Redesigning a minibinder for a Rhodococcus cation transporter

The target was a cation transporter from Rhodococcus, possibly a single domain of it: MTRLLPLTDTASGCRCGSHPTEPTGPSSEDPRMNTQAFPVVGMTCGHCAGAVTEELRALPGVEDVHVELVAGGVSTVTVTSVDGIDDEAVATALDEAGDYRLAPQ

The starting design was an 84-residue minibinder: SPSPEEAAEEAFDELTRRVAADPEGLEKHLDEMKDRVAKAVGGDKKALHKAFSKFGKRLQALGIDVAKYADAFDDFMDAVLALS

Co-folded model of the target and the binder:
Amino acid sequence: MTRLLPLTDTASGCRCGSHPTEPTGPSSEDPRMNTQAFPVVGMTCGHCAGAVTEELRALPGVEDVHVELVAGGVSTVTVTSVDGIDDEAVATALDEAGDYRLAPQ
Amino acid sequence: SPSPEEAAEEAFDELTRRVAADPEGLEKHLDEMKDRVAKAVGGDKKALHKAFSKFGKRLQALGIDVAKYADAFDDFMDAVLALS
């Protein structure tokens, strides 16, 4: 009587072939996307956030932009890009969208 | 002659004065001034956003809770751009 497939459970997966333990897994198509958060001042409404989003998405290598709007305060602009972007590129894009600035540090 | 940004700032200066004199009427003041701001900026989105961000800082300096008015600011900006 062979119980269940003896084997193996001891080993975890004896069979599952593979190691499904690609903890990373993700769809990670190779690109190591960088996600950077930038503190931005000057945004007071969703229209401002939209203008900032459009300018940042136009930068080379940027895949996604998300704005957590804090009207009248410091909003967090999160940029996902292939190789990362530097503060100067962000500051230039903010100036193209309006008088928005990286928060003082 | 003033640039679009300077013209927009002058319109927002007047708007700021109205708000300072009657903060509870802020939304009314936005509505009253939208045509003048639109004419001043002439479709220049950068000039509009630059002048508007300075206006927002001035409202904060007056003690106005700008977050309370975010939707009103959105409506105002949409109207200005549509009129420009």
């Amino acid at each position: 009587m062979t119980r269940l497939l003896p084997l193996t459970d001891t080993a975890s997966g004896c069979r599952c072939g593979s190691h499904p333990t690609e903890p990373t897994g993700p769809s990670s198509e190779d690109p190591r996307m960088n996600t950077q958060a930038f503190p931005v001042v000057g945004m007071t409404c969703g229209h401002c956030a939209g203008a900032v989003t459009e300018e940042l998405r136009a930068l080379p290598g940027v895949e996604d932009v998300h704005v957590e709007l804090v009207a009248g305060g410091v909003s967090t602009v999160t940029v996902t890009s292939v190789d990362g972007i530097d503060d100067e590129a962000v500051a230039t894009a903010l100036d193209e969208a309006g008088d928005y600035r990286l928060a003082p540090q | 002659s003033p640039s679009p940004e300077e013209a927009a700032e002058e319109a927002f200066d007047e708007l700021t004065r109205r708000v300072a004199a009657d903060p509870e009427g802020l939304e009314k003041h936005l509505d009253e001034m939208k045509d003048r701001v639109a004419k001043a900026v002439g479709g220049d989105k950068k000039a509009l956003h630059k002048a508007f961000s300075k206006f927002g800082k001035r409202l904060q300096a007056l003690g106005i809770d700008v977050a309370k008015y975010a939707d009103a600011f959105d409506d105002f900006m949409d109207a200005v751009l549509a009129l420009s």

Every structure and binding effect described here was predicted by computer, with nothing measured.

The binder sat against the target with its third and fourth helices. On helix 3, K46 and K50 formed salt bridges with target E96 and D95, respectively. H49 and S53 met the target loop carrying D99 and Y100, F52 rested on target C48, and Q60 hydrogen-bonded to the backbone of target G72. On helix 4, F73, D74 and M77 covered the target stretch from C45 to H47.

Round 1. Honestly, the A67Y and D78H mutant looked like a large step backward in predicted binding. These helix 4 positions had only grazed target A71 and H47, respectively, and the variant could not be placed reliably. Tyrosine may have been too bulky beside the target loop, though either mutation could have been responsible.

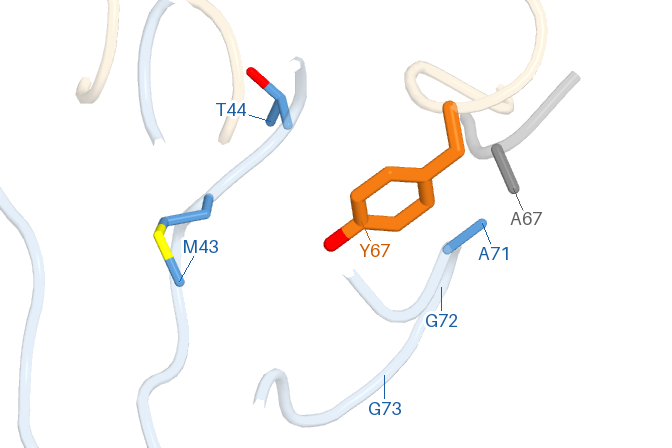
A67Y near target T44, A71 and G72, with the old side chain in gray, the new one in orange and target residues in blue. Throughout, dashed lines are the polar contacts of just the one model drawn; a bond that most other predictions lack is treated as absent in the text.

Round 2. F52D and S53K were scored together. Predicted verdict: a heavy loss. On helix 3, F52 had covered target C48 while S53 hydrogen-bonded to the backbone of target D99. No dependable complex emerged, perhaps because both sites now held charged groups, which are costly to remove from water.

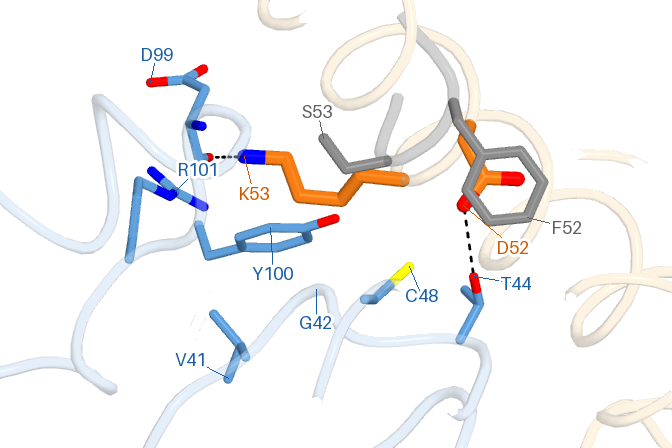
S53K and F52D with target T44, C48, D99 and Y100.

Round 3. Against the best design so far, the A70M and L81K variant won on predicted affinity by a wide margin. On helix 4, A70 had hardly reached the target, whereas methionine settled against target L69 and A71. L81 had only brushed target H47, but lysine lay against it and formed a hydrogen bond. Both long side chains plausibly helped by closing gaps, and both were carried forward.

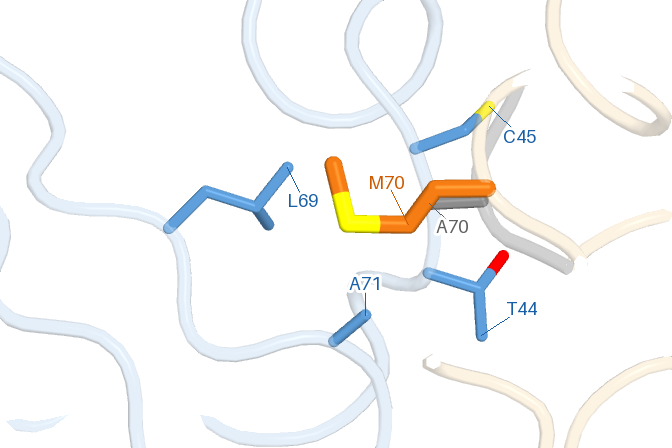
A70M among target T44, C45, L69 and A71.

Round 4. The S53A and M70A mutant looked like a step backward in the prediction. A53 still touched target Y100 but had no hydroxyl to bond with the backbone of target D99. Restoring alanine at binder position 70 gave up the close fit against target L69 and A71. Either loss could explain the decline.

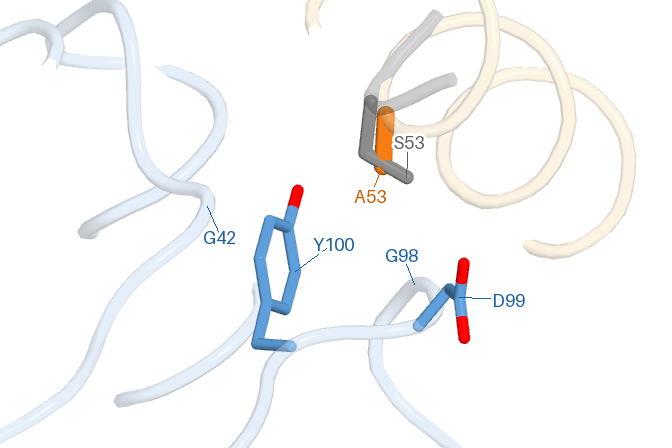
S53A beside target G98, D99 and Y100.

Round 5. S53T and D74S were scored next. Predicted verdict: a gain. Threonine retained a hydroxyl, now bonded to the backbone of target G98, and touched target G42 as well as D99 and Y100. S74 gave up aspartate's bonds to the target backbone, but stayed on target C45 and bonded to target H47 through its own backbone. A salt bridge from binder K57 to target D99 disappeared. Threonine's extra methyl may have improved the fit, though its share was not isolated. Both mutations were kept.

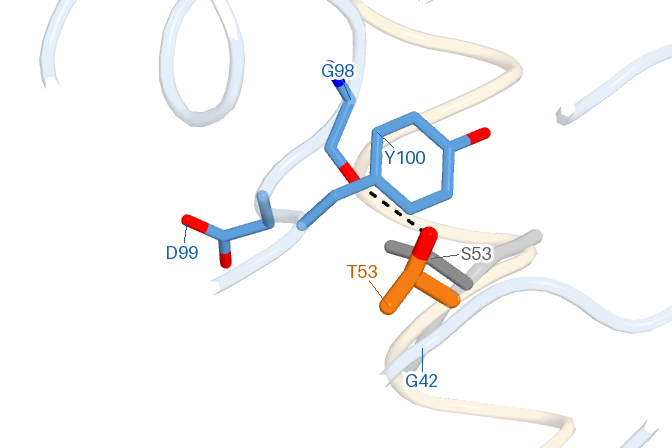
S53T with target G42, G98, D99 and Y100.

Round 6. Against the best design so far, the Q60A and S74W variant lost badly on predicted affinity. Alanine removed the amide that had bonded to the backbone of target G72, and tryptophan put a large ring where serine had fitted against target C45. A lost anchor and crowding were both plausible causes, but there was no trustworthy arrangement to inspect.

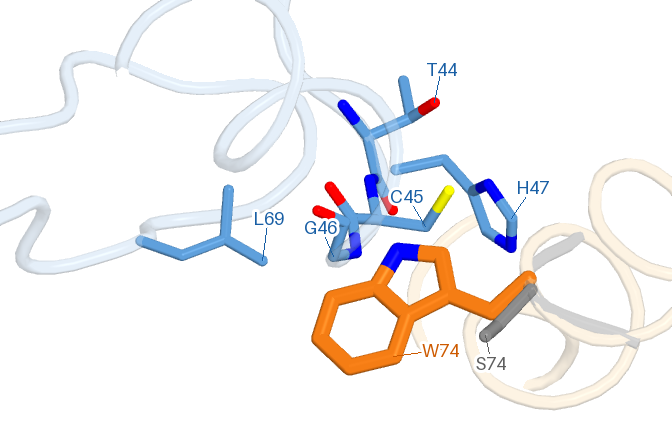
S74W near target C45, G46 and H47, with the variant overlaid on the earlier design's pose.

Round 7. Frankly, the V66T and D78H mutant looked like a major setback for modelled binding. The binder sat differently on the target. Its position 66 moved from target T44 to G46, where threonine bonded to the backbone, and its position 78 traded hydrogen bonds with target H47 for contact with target E54. The new arrangement apparently made a poor substitute for the hold on that histidine.

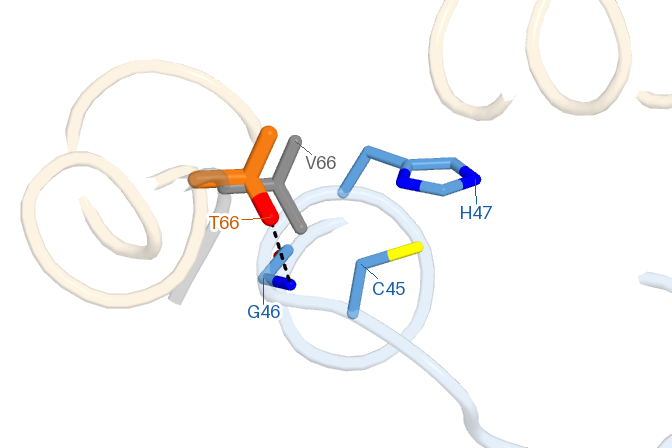
V66T near target C45, G46 and H47, with the old binder overlaid on the new pose.

Round 8. H49R and F73N were scored as a pair. Computed verdict: a large loss. H49 had nestled against target H47 and A51 and hydrogen-bonded to target Y100, while F73 covered target C45. The variant found no convincing placement. Exchanging both rings for polar, nonaromatic side chains probably spoiled the fit.

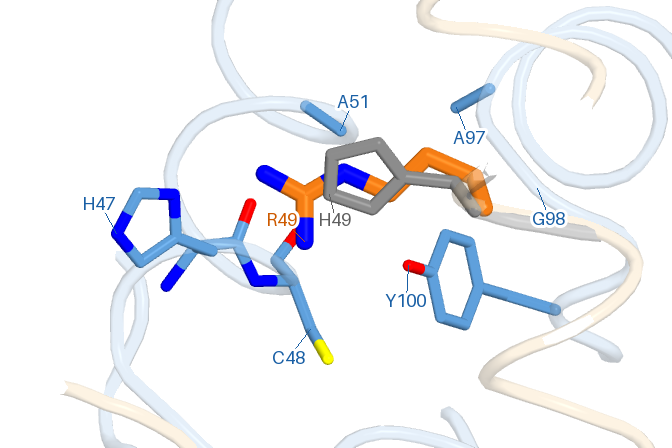
H49R near target H47, A51 and Y100, with the variant set onto the earlier design's pose.

Round 9. Compared with the best design so far, the H49Y and K81S variant fell far behind on predicted affinity. How it would sit was unclear. Tyrosine may have been too long to reproduce histidine's bond to target Y100, and serine was probably too short to reach target H47 as lysine had.

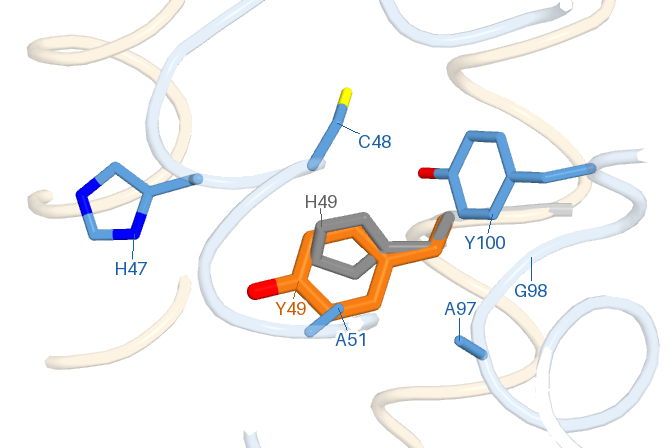
H49Y among target H47, C48, A51 and Y100.

Round 10. The H49L and K81E mutant looked like a big step backward in computed binding. Leucine kept contact with target A51 but lost target H47 and the bond to target Y100. Glutamate scarcely reached target H47. The damage also spread, as binder T53 lost its bond to target G98 and binder S74 came away from target C45, suggesting that both helices had loosened.

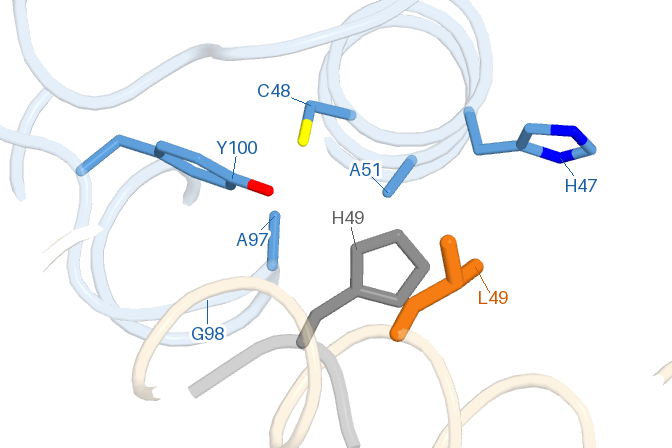
H49L with target H47, A51 and Y100.

Round 11. D35E and F52H were scored together. Predicted verdict: a gain. Binder position 35, on helix 2, had no lasting contact with the target before or after. At binder position 52, phenylalanine had rested on target C48, whereas histidine only skimmed target T44. The contacts did not explain the improvement. Both mutations were carried forward.

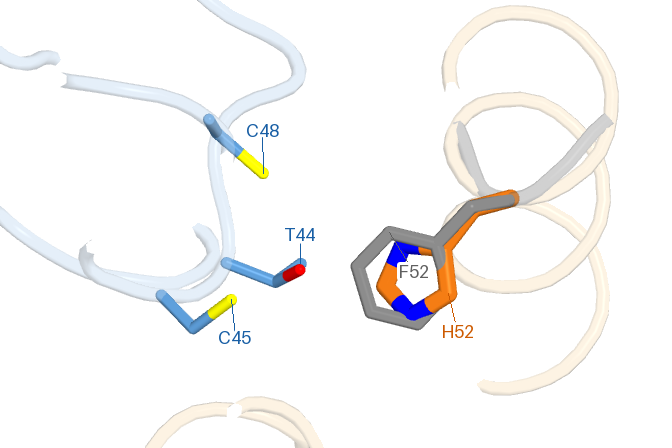
F52H beside target T44, C45 and C48.

Round 12. Against the best design so far, the A67L and F73G variant lost heavily on expected affinity. A67 had by now been sitting against target A71, and F73 had spanned target T44 and C45. No reliable complex was obtained. Glycine removes the ring entirely and tends to destabilize helices, while leucine may have crowded a spot that suited alanine.

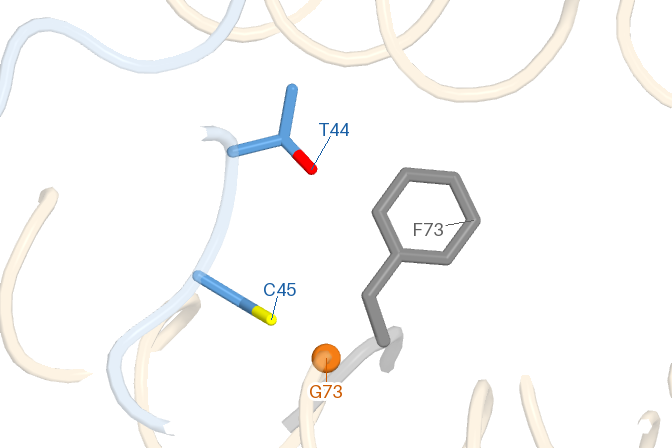
F73G next to target T44 and C45.

Round 13. Honestly, the H49S and K81Q mutant looked much weaker in the prediction. Both replacements could form hydrogen bonds in principle, yet the binder had no well-defined position. Serine probably lacked the size to bridge target H47, A51 and Y100, and glutamine offered less reach than lysine toward target H47. Polarity alone seemed insufficient for this pair of sites.

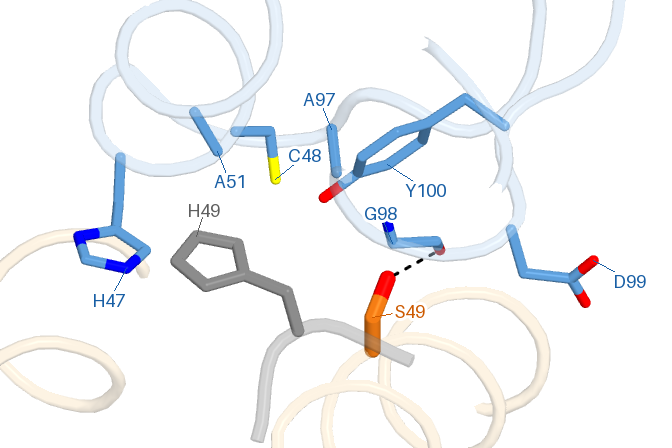
H49S near target H47, A51, D99 and Y100.

Round 14. T53A and M77L went in for scoring. Modelled verdict: a steep loss. Leucine still lay against target H47, as methionine had. Alanine kept target Y100 but lost the contact with target D99 and the bond to target G98. Binder H49 also lost its contact with target H47 and its bond to target Y100. Binder K57 regained its salt bridge to target D99, and binder E5 no longer sat near that like charge, but these benefits apparently could not offset the poorer fit.

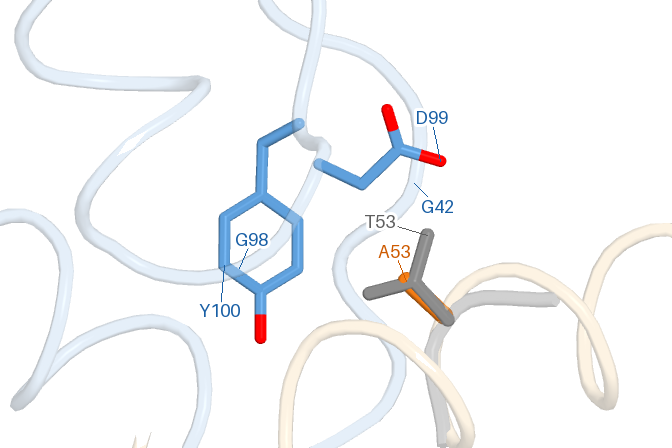
T53A beside target G42, G98, D99 and Y100.

Round 15. Set against the best design so far, the H49F and K81L variant lost on predicted affinity. Phenylalanine touched target H47, C48 and A51, and leucine touched target H47, but neither side chain could hydrogen-bond. Binder S74 also left target C45, and the backbone of binder D78 lost its bond to target H47. Preserved packing may explain why this decline was milder than with the other replacements of this pair.

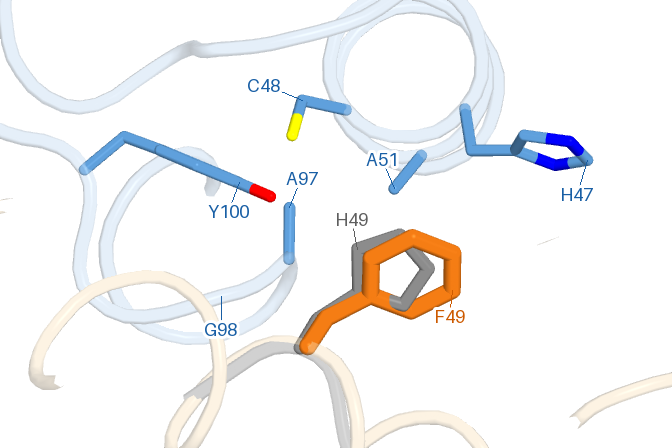
H49F among target H47, C48, A51 and Y100.

Round 16. The S74P and K81S mutant looked like a long step backward for predicted binding. S74 had touched target C45 and K81 had bonded to target H47, but the variant gave no credible binding geometry. Proline lacks the backbone hydrogen a helix needs and may have distorted helix 4, while serine again took away lysine's reach.

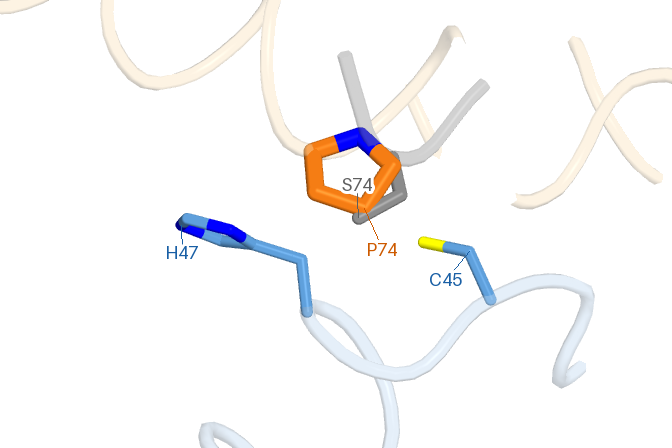
S74P next to target C45 and H47.

Round 17. T53K and D78E were scored together. Predicted verdict: a large loss. T53 had fitted against the target's G98 to Y100 loop, and D78 had hydrogen-bonded to target H47. The new contacts were too uncertain to read. Lysine might seem a natural partner for target D99, but it may have been too long for this site, and glutamate's extra carbon could have misaligned the bond to the histidine.

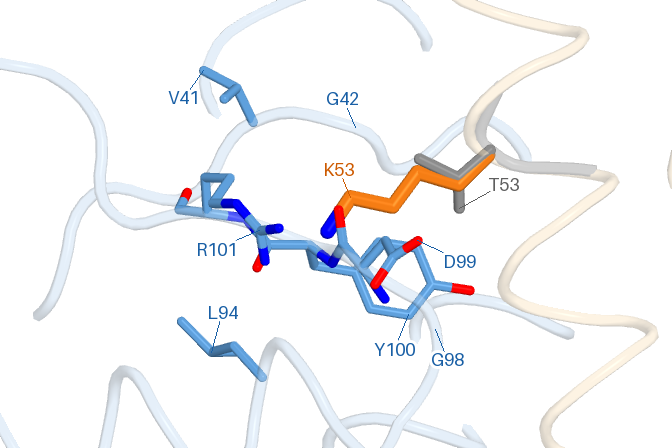
T53K near target G42, G98, D99 and Y100, with the variant superimposed on the earlier design's pose.

Round 18. Against the best design so far, the K46N and A67L variant trailed by a wide margin on computed affinity. K46 had formed salt bridges with target E55 and E96, which a neutral asparagine cannot make. Leucine again added bulk where alanine had met target A71. Either could account for the lack of a clear docking position.

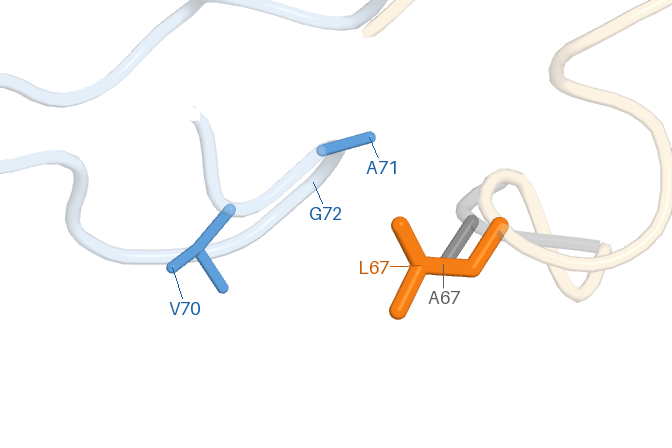
A67L beside target V70, A71 and G72, with the variant placed on the earlier design's pose.

Round 19. In the prediction, the K46R and K50D mutant looked like a major step backward. On helix 3, K46 had paired with target E55 and E96, and K50 had lain along target G98 and D99. The variant could not be positioned with confidence. Aspartate may have been repelled by this acidic surface, although arginine's different shape could also have mattered.

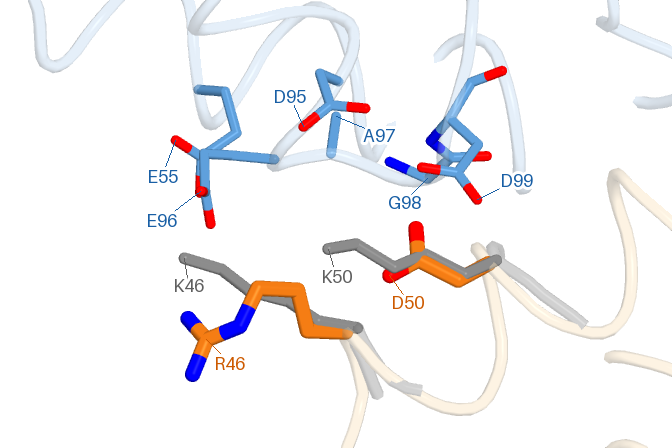
K50D and K46R near target E55, D95, E96 and D99, with the variant overlaid on the earlier design's pose.

The best design overall came from round 11 and carried D35E, F52H, S53T, A70M, D74S and L81K. It was predicted to bind far better than the starting design, with a confidently modelled interface.

Its sequence was: SPSPEEAAEEAFDELTRRVAADPEGLEKHLDEMKERVAKAVGGDKKALHKAHTKFGKRLQALGIDVAKYMDAFSDFMDAVKALS

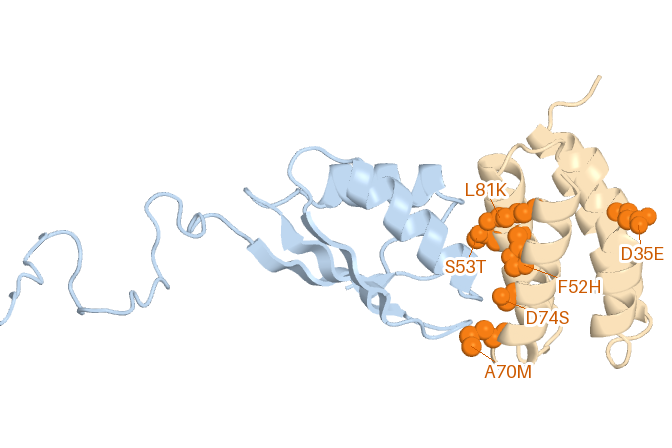
The whole final complex, with the target in pale blue, the binder in pale orange and side chains that differ from the start as orange spheres.

What did this target want from a binder? Mutations always came in pairs, so the preferences at single positions are inferences. On helix 3, the predictions favored lysine at 46 facing target E55 and E96, and lysine at 50 along target G98 and D99. They favored histidine at 49, which combined ring packing with a hydrogen bond to target Y100. Position 53 suited a compact side chain with a hydroxyl, threonine in the best design, and glutamine at 60 supplied a bond to the backbone of target G72.

On helix 4, the predictions favored a small residue at 67 and hydrophobic side chains at 66, 70 and 73, which together covered target T44, C45 and the L69 to G72 loop. A compact serine fitted at 74. Binder M77, D78 and K81 gathered around target H47, with the latter two providing hydrogen bonds.

The predictions went against designs that added bulk at binder positions 67 or 74, put lysine or alanine at 53, replaced the ring at 49 or 73, or introduced glycine or proline into the contact face of helix 4. They also disfavored designs that removed positive charge opposite the target's acidic patch or gave up the hydrogen bonds to target H47 and Y100.